A proline in a surface loop lay at the heart of the site on the target, a bacterial cupin domain-containing protein. Around it were glycine-rich loops, short strands and a scattering of charges, and against it sat a nanobody of 113 residues.

Target sequence: MAIEIVDVTGLARDVKKRKVIMNTRKMHAWEHYLAEPGDHTDMHCHPGDQTFMVLEGECTMRFPDGGESVMKPGVVALIEGGSFYQLVNTHDGPTVLMGTRTGPNAANQHINHETRENTRAPSDREAKVLGV

Starting nanobody: DVQLVESGGGLVQPGGSLRLSCAASESIDSNNAMAWYRQGPGEQRELVAVIVRNGITFYADSVKGRFTISRDNAKNMVYLLMSNLRPEDTAVYYCNRDFEDPWGQGTQVTVSS

Predicted structure:
């Protein structure tokens, strides 16, 4: 049985981009960085089930039906694969999230809700661009 | 434990087609992500396609437009229709549920002149 322990304190502020922390065939964990107020993802979905938790700051999760949920530190969201959502940085400053998702990071592709394009999981560089 | 049995592989010429099947020994109604992976000689196992319960599909770039994944929950079956096959598609193909163990034995696909 393998055990991985990673201290992510300050990691997001050091790298200022999406960073995969743990990656196995069954699941991966990553941290995500939304640098500026109003930075956002597209409305999209992934094949794996996932959770998000805000580590610092605050974001708002938006849904296709116009619904929203505010995520402050300590709030956890579960999103089944195939369900669409968008993250918006609604903090006056950066927001840092940590997520876990089923499947390896290589399986982390997404479909944009509006275009229905099937895209591969973003690299660390691409995740920064999509976060705006 | 659930058993996954892949079938439908074989030898095919470039440009040909194959349909792979995966029979699950238990209901797959509760399984959200059903997937196909492949492993070529000396390579790591790679994701090929995923279908989630609501019918949305995801494909590796190398197979997009050529392969189609589908699922039949009533029959506990997952399929991979492979078209316009290329030599680099040669691999053992594995069905998977929810990215979990166990794996089946796989089915060999060989694309050669």

All structures and outcomes here were computed, and none was measured in an assay. Numbering is sequential along each chain and follows no antibody scheme.

At the start, the binder's CDR2 gathered Val50, Val52 and Phe58 around target Pro47. In CDR1, Asn32 hydrogen-bonded to target Asp49 and Gly81, while CDR3 laid Phe99 against target Thr102 and Gly103. Each step mutated the running best, initially this design.

## Step 1: Val52Leu + Asp101Ile

By the model's reckoning, the Val52Leu + Asp101Ile variant was a far weaker binder than the starting design. Val52 had rested on target Pro47 and Gly81, and Asp101 in CDR3 had formed salt bridges with target Arg25 and Lys26. The variant could not be placed reliably and was dropped. Added bulk, lost charge or both may have been responsible.

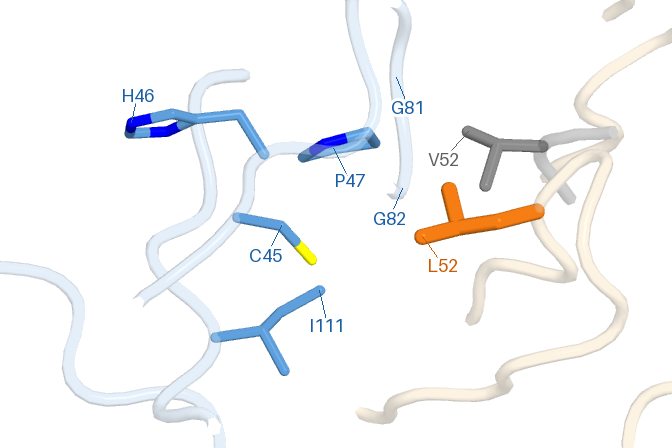
Val52Leu near target Pro47, Gly81 and Gly82, with the old side chain gray, the new one orange and target residues blue. Dashes in these pictures mark polar contacts in a single prediction; the text counts only contacts that most of the models share.

## Step 2: Asn54His + Tyr59Asn

The Asn54His + Tyr59Asn variant's predicted affinity decreased. Both CDR2 residues had made hydrogen bonds, Asn54 to the backbone of target Gly82 and Tyr59 through its own backbone to target Gln109. Histidine may have lacked the geometry for the first bond, but no dependable structure emerged and the mutations were not tested separately. Neither was kept.

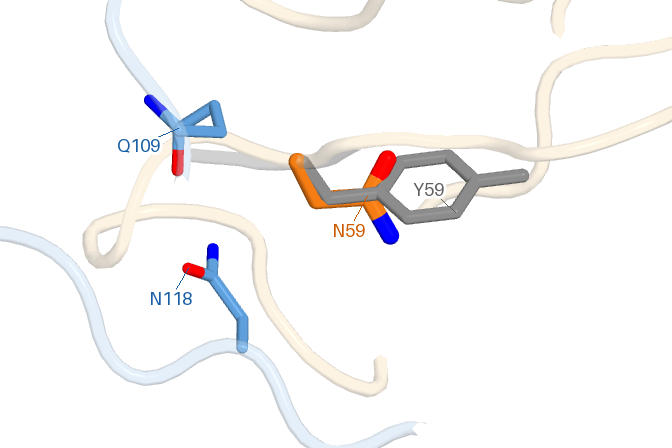
Tyr59Asn beside target Gln109 and Asn118.

## Step 3: Asn96Ser

Asn96Ser, when placed in the running best, favorably shifted predicted binding and was carried forward. Neither side chain at this CDR3 position made a lasting contact with the target, so the effect was presumably indirect. Binder Phe99 gained packing against target Pro47 and Gly48, although Asp101 lost its salt bridge to target Lys26 and framework Arg45 came near the like charge of target Arg25. These mixed changes did not clearly explain the gain.

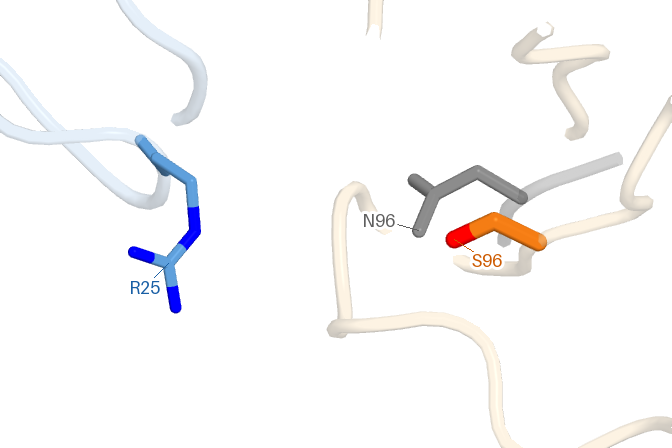
Asn96Ser, shown with target Arg25.

## Step 4: Val52Leu

Against the running best, Val52Leu likely lost heavily on modelled binding, and valine stayed. Valine had fitted against target Pro47 and Gly81, whereas leucine yielded no credible complex. Proline and glycine have no flexible side chains to move aside, so even one extra carbon may have crowded this CDR2 position.

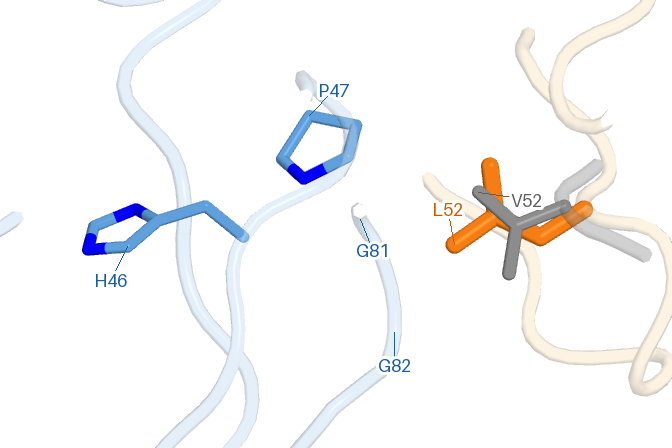
Val52Leu among target His46, Pro47, Gly81 and Gly82.

## Step 5: Arg53Lys

In the Arg53Lys variant, predicted recognition of the target was far poorer than in the running best. Arg53 in CDR2 had formed a salt bridge with target Glu80; with lysine, the binder's placement became uncertain. Positive charge alone evidently did not suffice, but the contacts left the size of the loss unexplained. Arginine was retained.

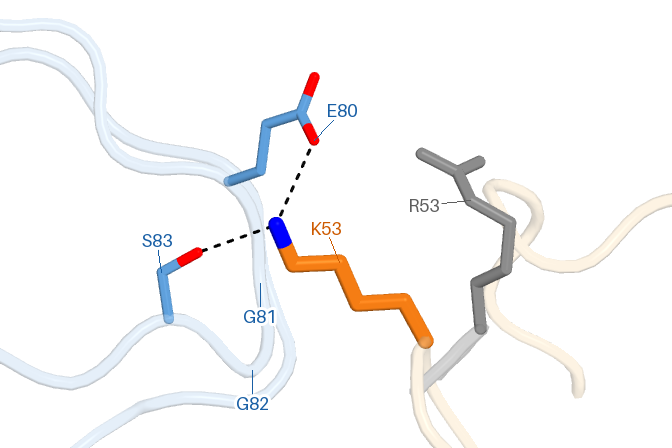
Arg53Lys beside the target stretch from Glu80 to Ser83.

## Step 6: Phe58Met

Phe58Met was evaluated for its effect on binding, and the computed verdict was strongly unfavorable. This CDR2 ring had spanned His46 and Pro47 in a target loop and Gln109 and Ile111 in a target strand. Methionine gave no trustworthy arrangement and was discarded. Although hydrophobic, its flexible chain probably could not replace a broad, rigid face linking the two segments.

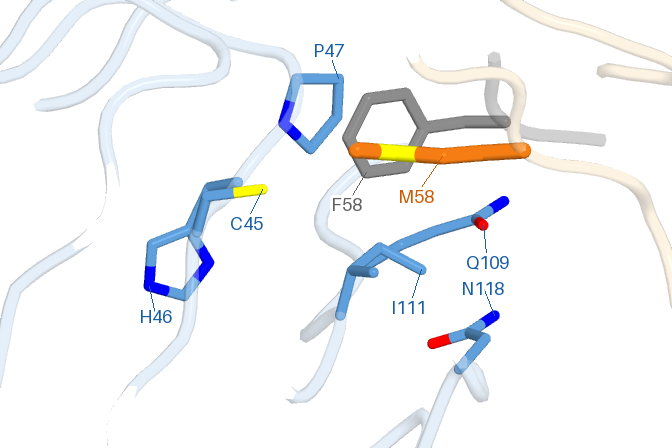
Phe58Met among target His46, Pro47, Gln109 and Ile111.

## Step 7: Asn32Ser + Val52Leu + Phe58Leu

The model judged the Asn32Ser + Val52Leu + Phe58Leu variant a much weaker binder than the running best. It shortened the CDR1 partner of target Asp49 and Gly81 and altered two side chains lying on target Pro47. No convincing complex resulted, and nothing was kept. Val52Leu had been damaging alone, so little could be learned about its companions.

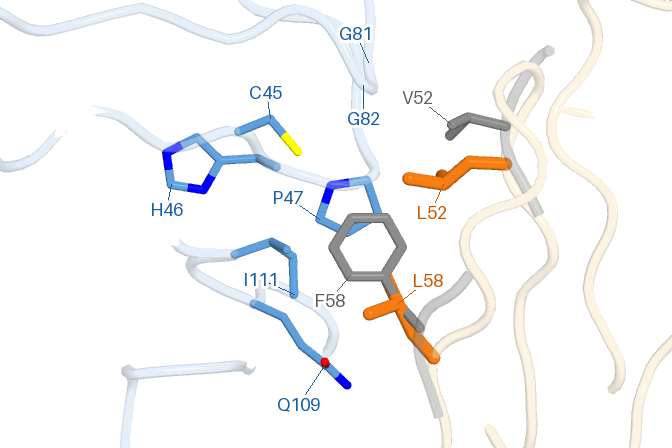
Phe58Leu and Val52Leu around target Pro47, Gly81 and Ile111.

## Step 8: Asn31Phe + Thr57Glu + Asp98Phe

The computed affinity of the Asn31Phe + Thr57Glu + Asp98Phe variant increased, making it the running best. In CDR3, Asp98 had made no stable contact, but Phe98 lay against target Pro47, Gly48 and Thr102. Binder position 31 in CDR1 remained uninvolved, and position 57 in CDR2 still only grazed target Ile111.

Elsewhere, binder Asp101 regained its salt bridge to target Lys26, and binder Arg45 no longer sat close to target Arg25. Aromatic faces pack well on proline and exposed backbone, making Phe98 a plausible contributor, though this step did not isolate it.

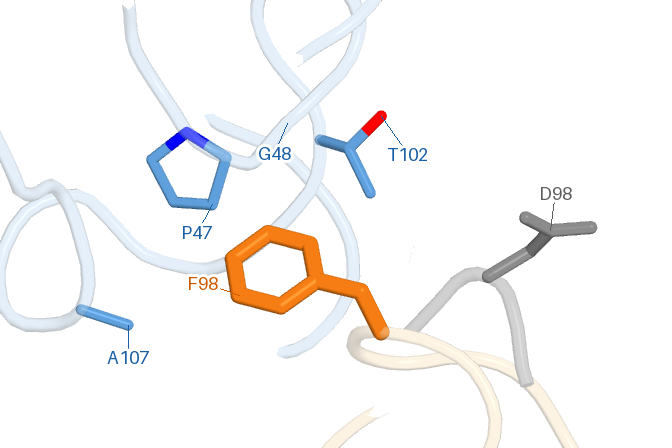
Asp98Phe with target Pro47, Gly48, Thr102 and Ala107.

## Step 9: Ala33Leu + Ile56Thr + Phe58Val

Placed in the running best, Ala33Leu + Ile56Thr + Phe58Val shifted predicted binding sharply for the worse and was rejected. Ala33 in CDR1 had brushed target Pro47, while Ile56 in CDR2 had covered target Cys45, Gly82 and Phe84. Shrinking both Ile56 and Phe58 may have stripped away hydrophobic packing, but without a reliable structure, crowding by leucine could not be excluded.

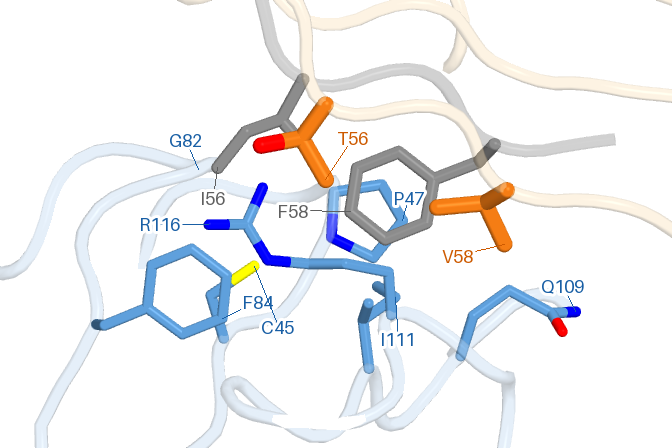
Phe58Val and Ile56Thr near target Cys45, Pro47, Phe84 and Ile111.

## Step 10: Arg53Asn

Against the running best, Arg53Asn likely tied on predicted binding. The salt bridge to target Glu80 disappeared, and asparagine found no regular partner. The bridge therefore appeared dispensable in this background, which cautioned against blaming the lysine result on that interaction alone. The running best kept arginine.

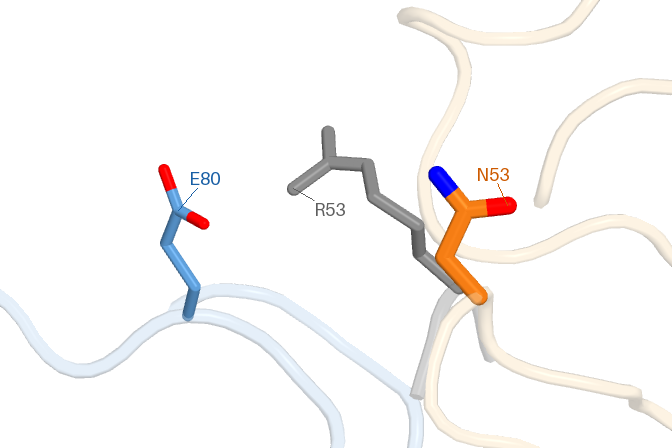
Arg53Asn, shown with target Glu80.

## Step 11: Ala33Val + Ser96Asn

In the Ala33Val + Ser96Asn variant, modelled recognition improved over the running best, and both mutations were kept. Val33, like alanine, only skimmed target Pro47, and the restored Asn96 made no persistent contact. Framework Leu47 recovered packing on target Ala107, while binder Asn32 and Arg53 lost their bonds to target Asp49 and Glu80, respectively.

The contacts offered no clear explanation. Valine may have helped shape CDR1, or the preference at position 96 may have changed with the mutations acquired since step 3.

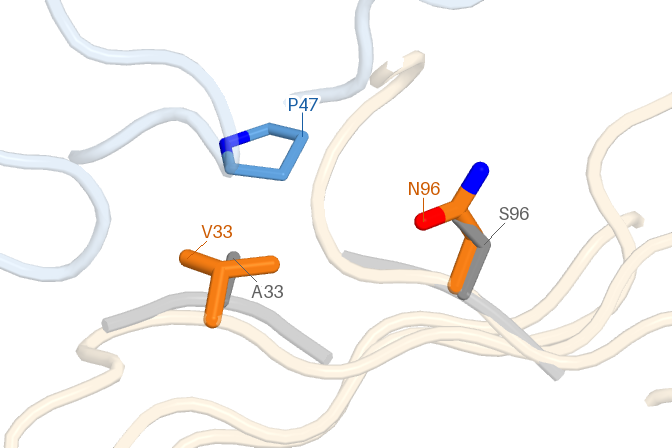
Ala33Val and Ser96Asn, shown with target Pro47.

## Step 12: Phe99Ile

When Phe99Ile was assessed for binding, the prediction was strongly unfavorable. The CDR3 ring had by then settled across target Gly103, Pro104 and Ala107. Isoleucine left the complex poorly defined, perhaps because a shorter, branched side chain could not cover that surface. Phenylalanine remained.

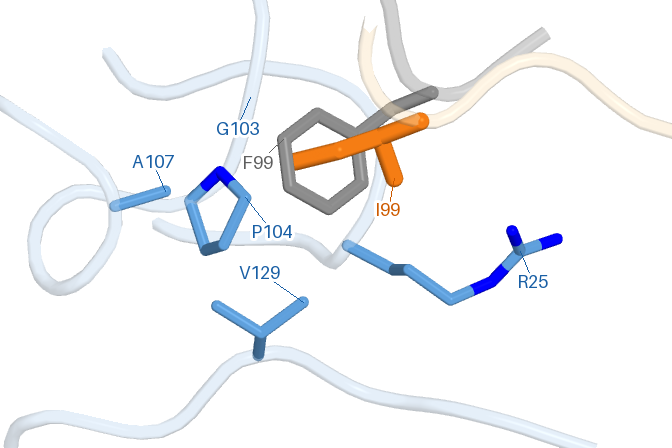
Phe99Ile near target Gly103, Pro104 and Ala107.

## Step 13: Phe98Asn

By the model's estimate, the Phe98Asn variant bound far more weakly than the running best, and it was set aside. A small polar amide replaced the ring on target Pro47, Gly48 and Thr102, and no secure placement was found. This single mutation supported the inference that the ring acquired in step 8 had become an anchor.

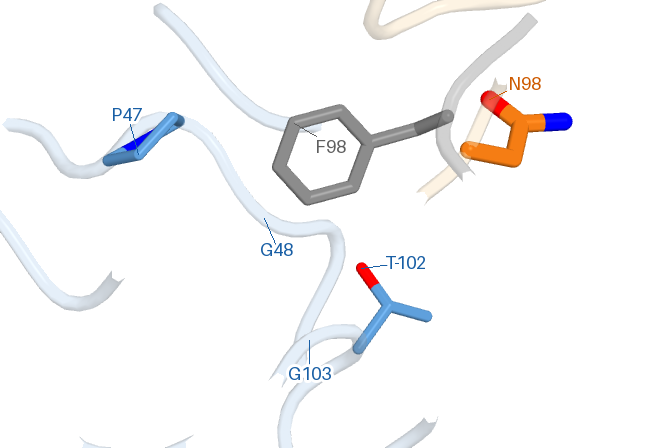
Phe98Asn beside target Pro47, Gly48, Thr102 and Gly103.

## Step 14: Asn32His + Phe58Leu

The Asn32His + Phe58Leu variant's expected affinity fell steeply. Binder Asn32 had bonded to the backbone of target Gly81, and Phe58 had covered a target patch that now included Cys45 and Asn118. Disturbing either could have caused the loss, and the structure was too uncertain to decide. Neither mutation went forward.

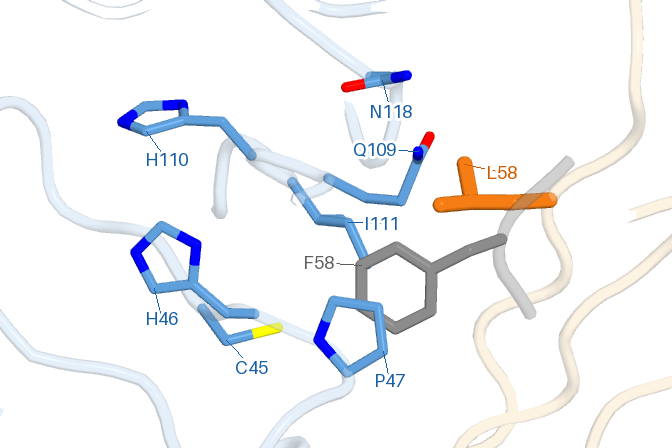
Phe58Leu among target Cys45, Pro47, Gln109, Ile111 and Asn118.

## Step 15: Val33Pro + Ile56Arg + Phe98Tyr

Introducing Val33Pro + Ile56Arg + Phe98Tyr into the running best shifted computed binding very unfavorably, and the variant was dropped. Tyr98 kept phenylalanine's target partners, and Pro33 still just reached target Pro47. Where Ile56 had touched target Phe84, Arg56 also reached target Gly82 and Ile111, but brought its positive charge near target Arg116. Binder Asn32 lost its hydrogen bond to target Gly81. Repulsion, a proline-distorted CDR1 or a poorly accommodated hydroxyl could each have contributed.

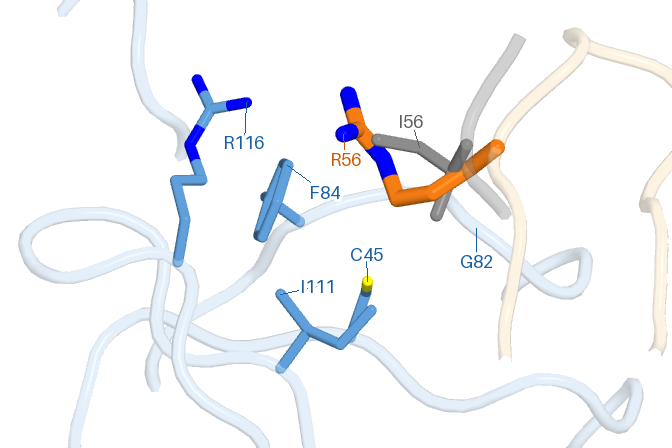
Ile56Arg with target Gly82, Phe84, Ile111 and Arg116.

## The resulting design

The best design overall came from step 11. It differed from the start by Asn31Phe + Ala33Val + Thr57Glu + Asp98Phe and was predicted to bind far better, with moderate confidence in its interface.

Final nanobody: DVQLVESGGGLVQPGGSLRLSCAASESIDSFNVMAWYRQGPGEQRELVAVIVRNGIEFYADSVKGRFTISRDNAKNMVYLLMSNLRPEDTAVYYCNRFFEDPWGQGTQVTVSS

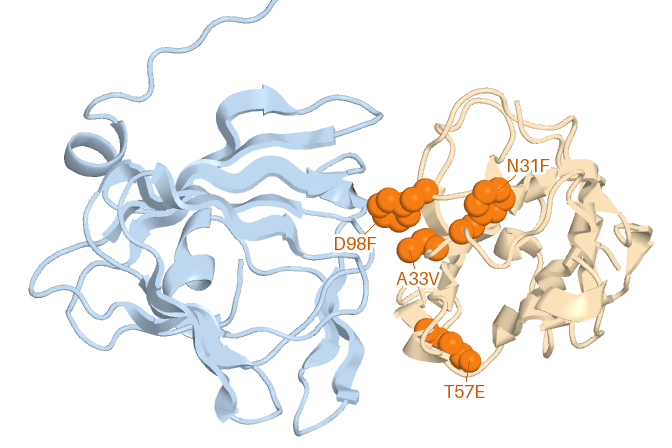
The final complex, with the target pale blue, the binder pale orange and side chains that differ from the start as orange spheres.

The predictions favored phenylalanines spread over the target's proline and glycine surfaces: binder Phe58 between target Pro47 and the Gln109 strand, Phe98 over target Pro47, Gly48 and Thr102, and Phe99 around target Pro104. They also favored a compact valine at binder position 52. Hydrophobic Ile56, backbone-binding Asn32 and Asn54, and Asp101 opposite target Lys26 accompanied the best design, although these were mutated only in combinations.

The salt bridge to target Glu80 appeared optional. The changes to avoid were nonaromatic replacements for the three anchoring rings, leucine at binder position 52, lysine at 53 and, more tentatively, a positive charge beside target Arg116.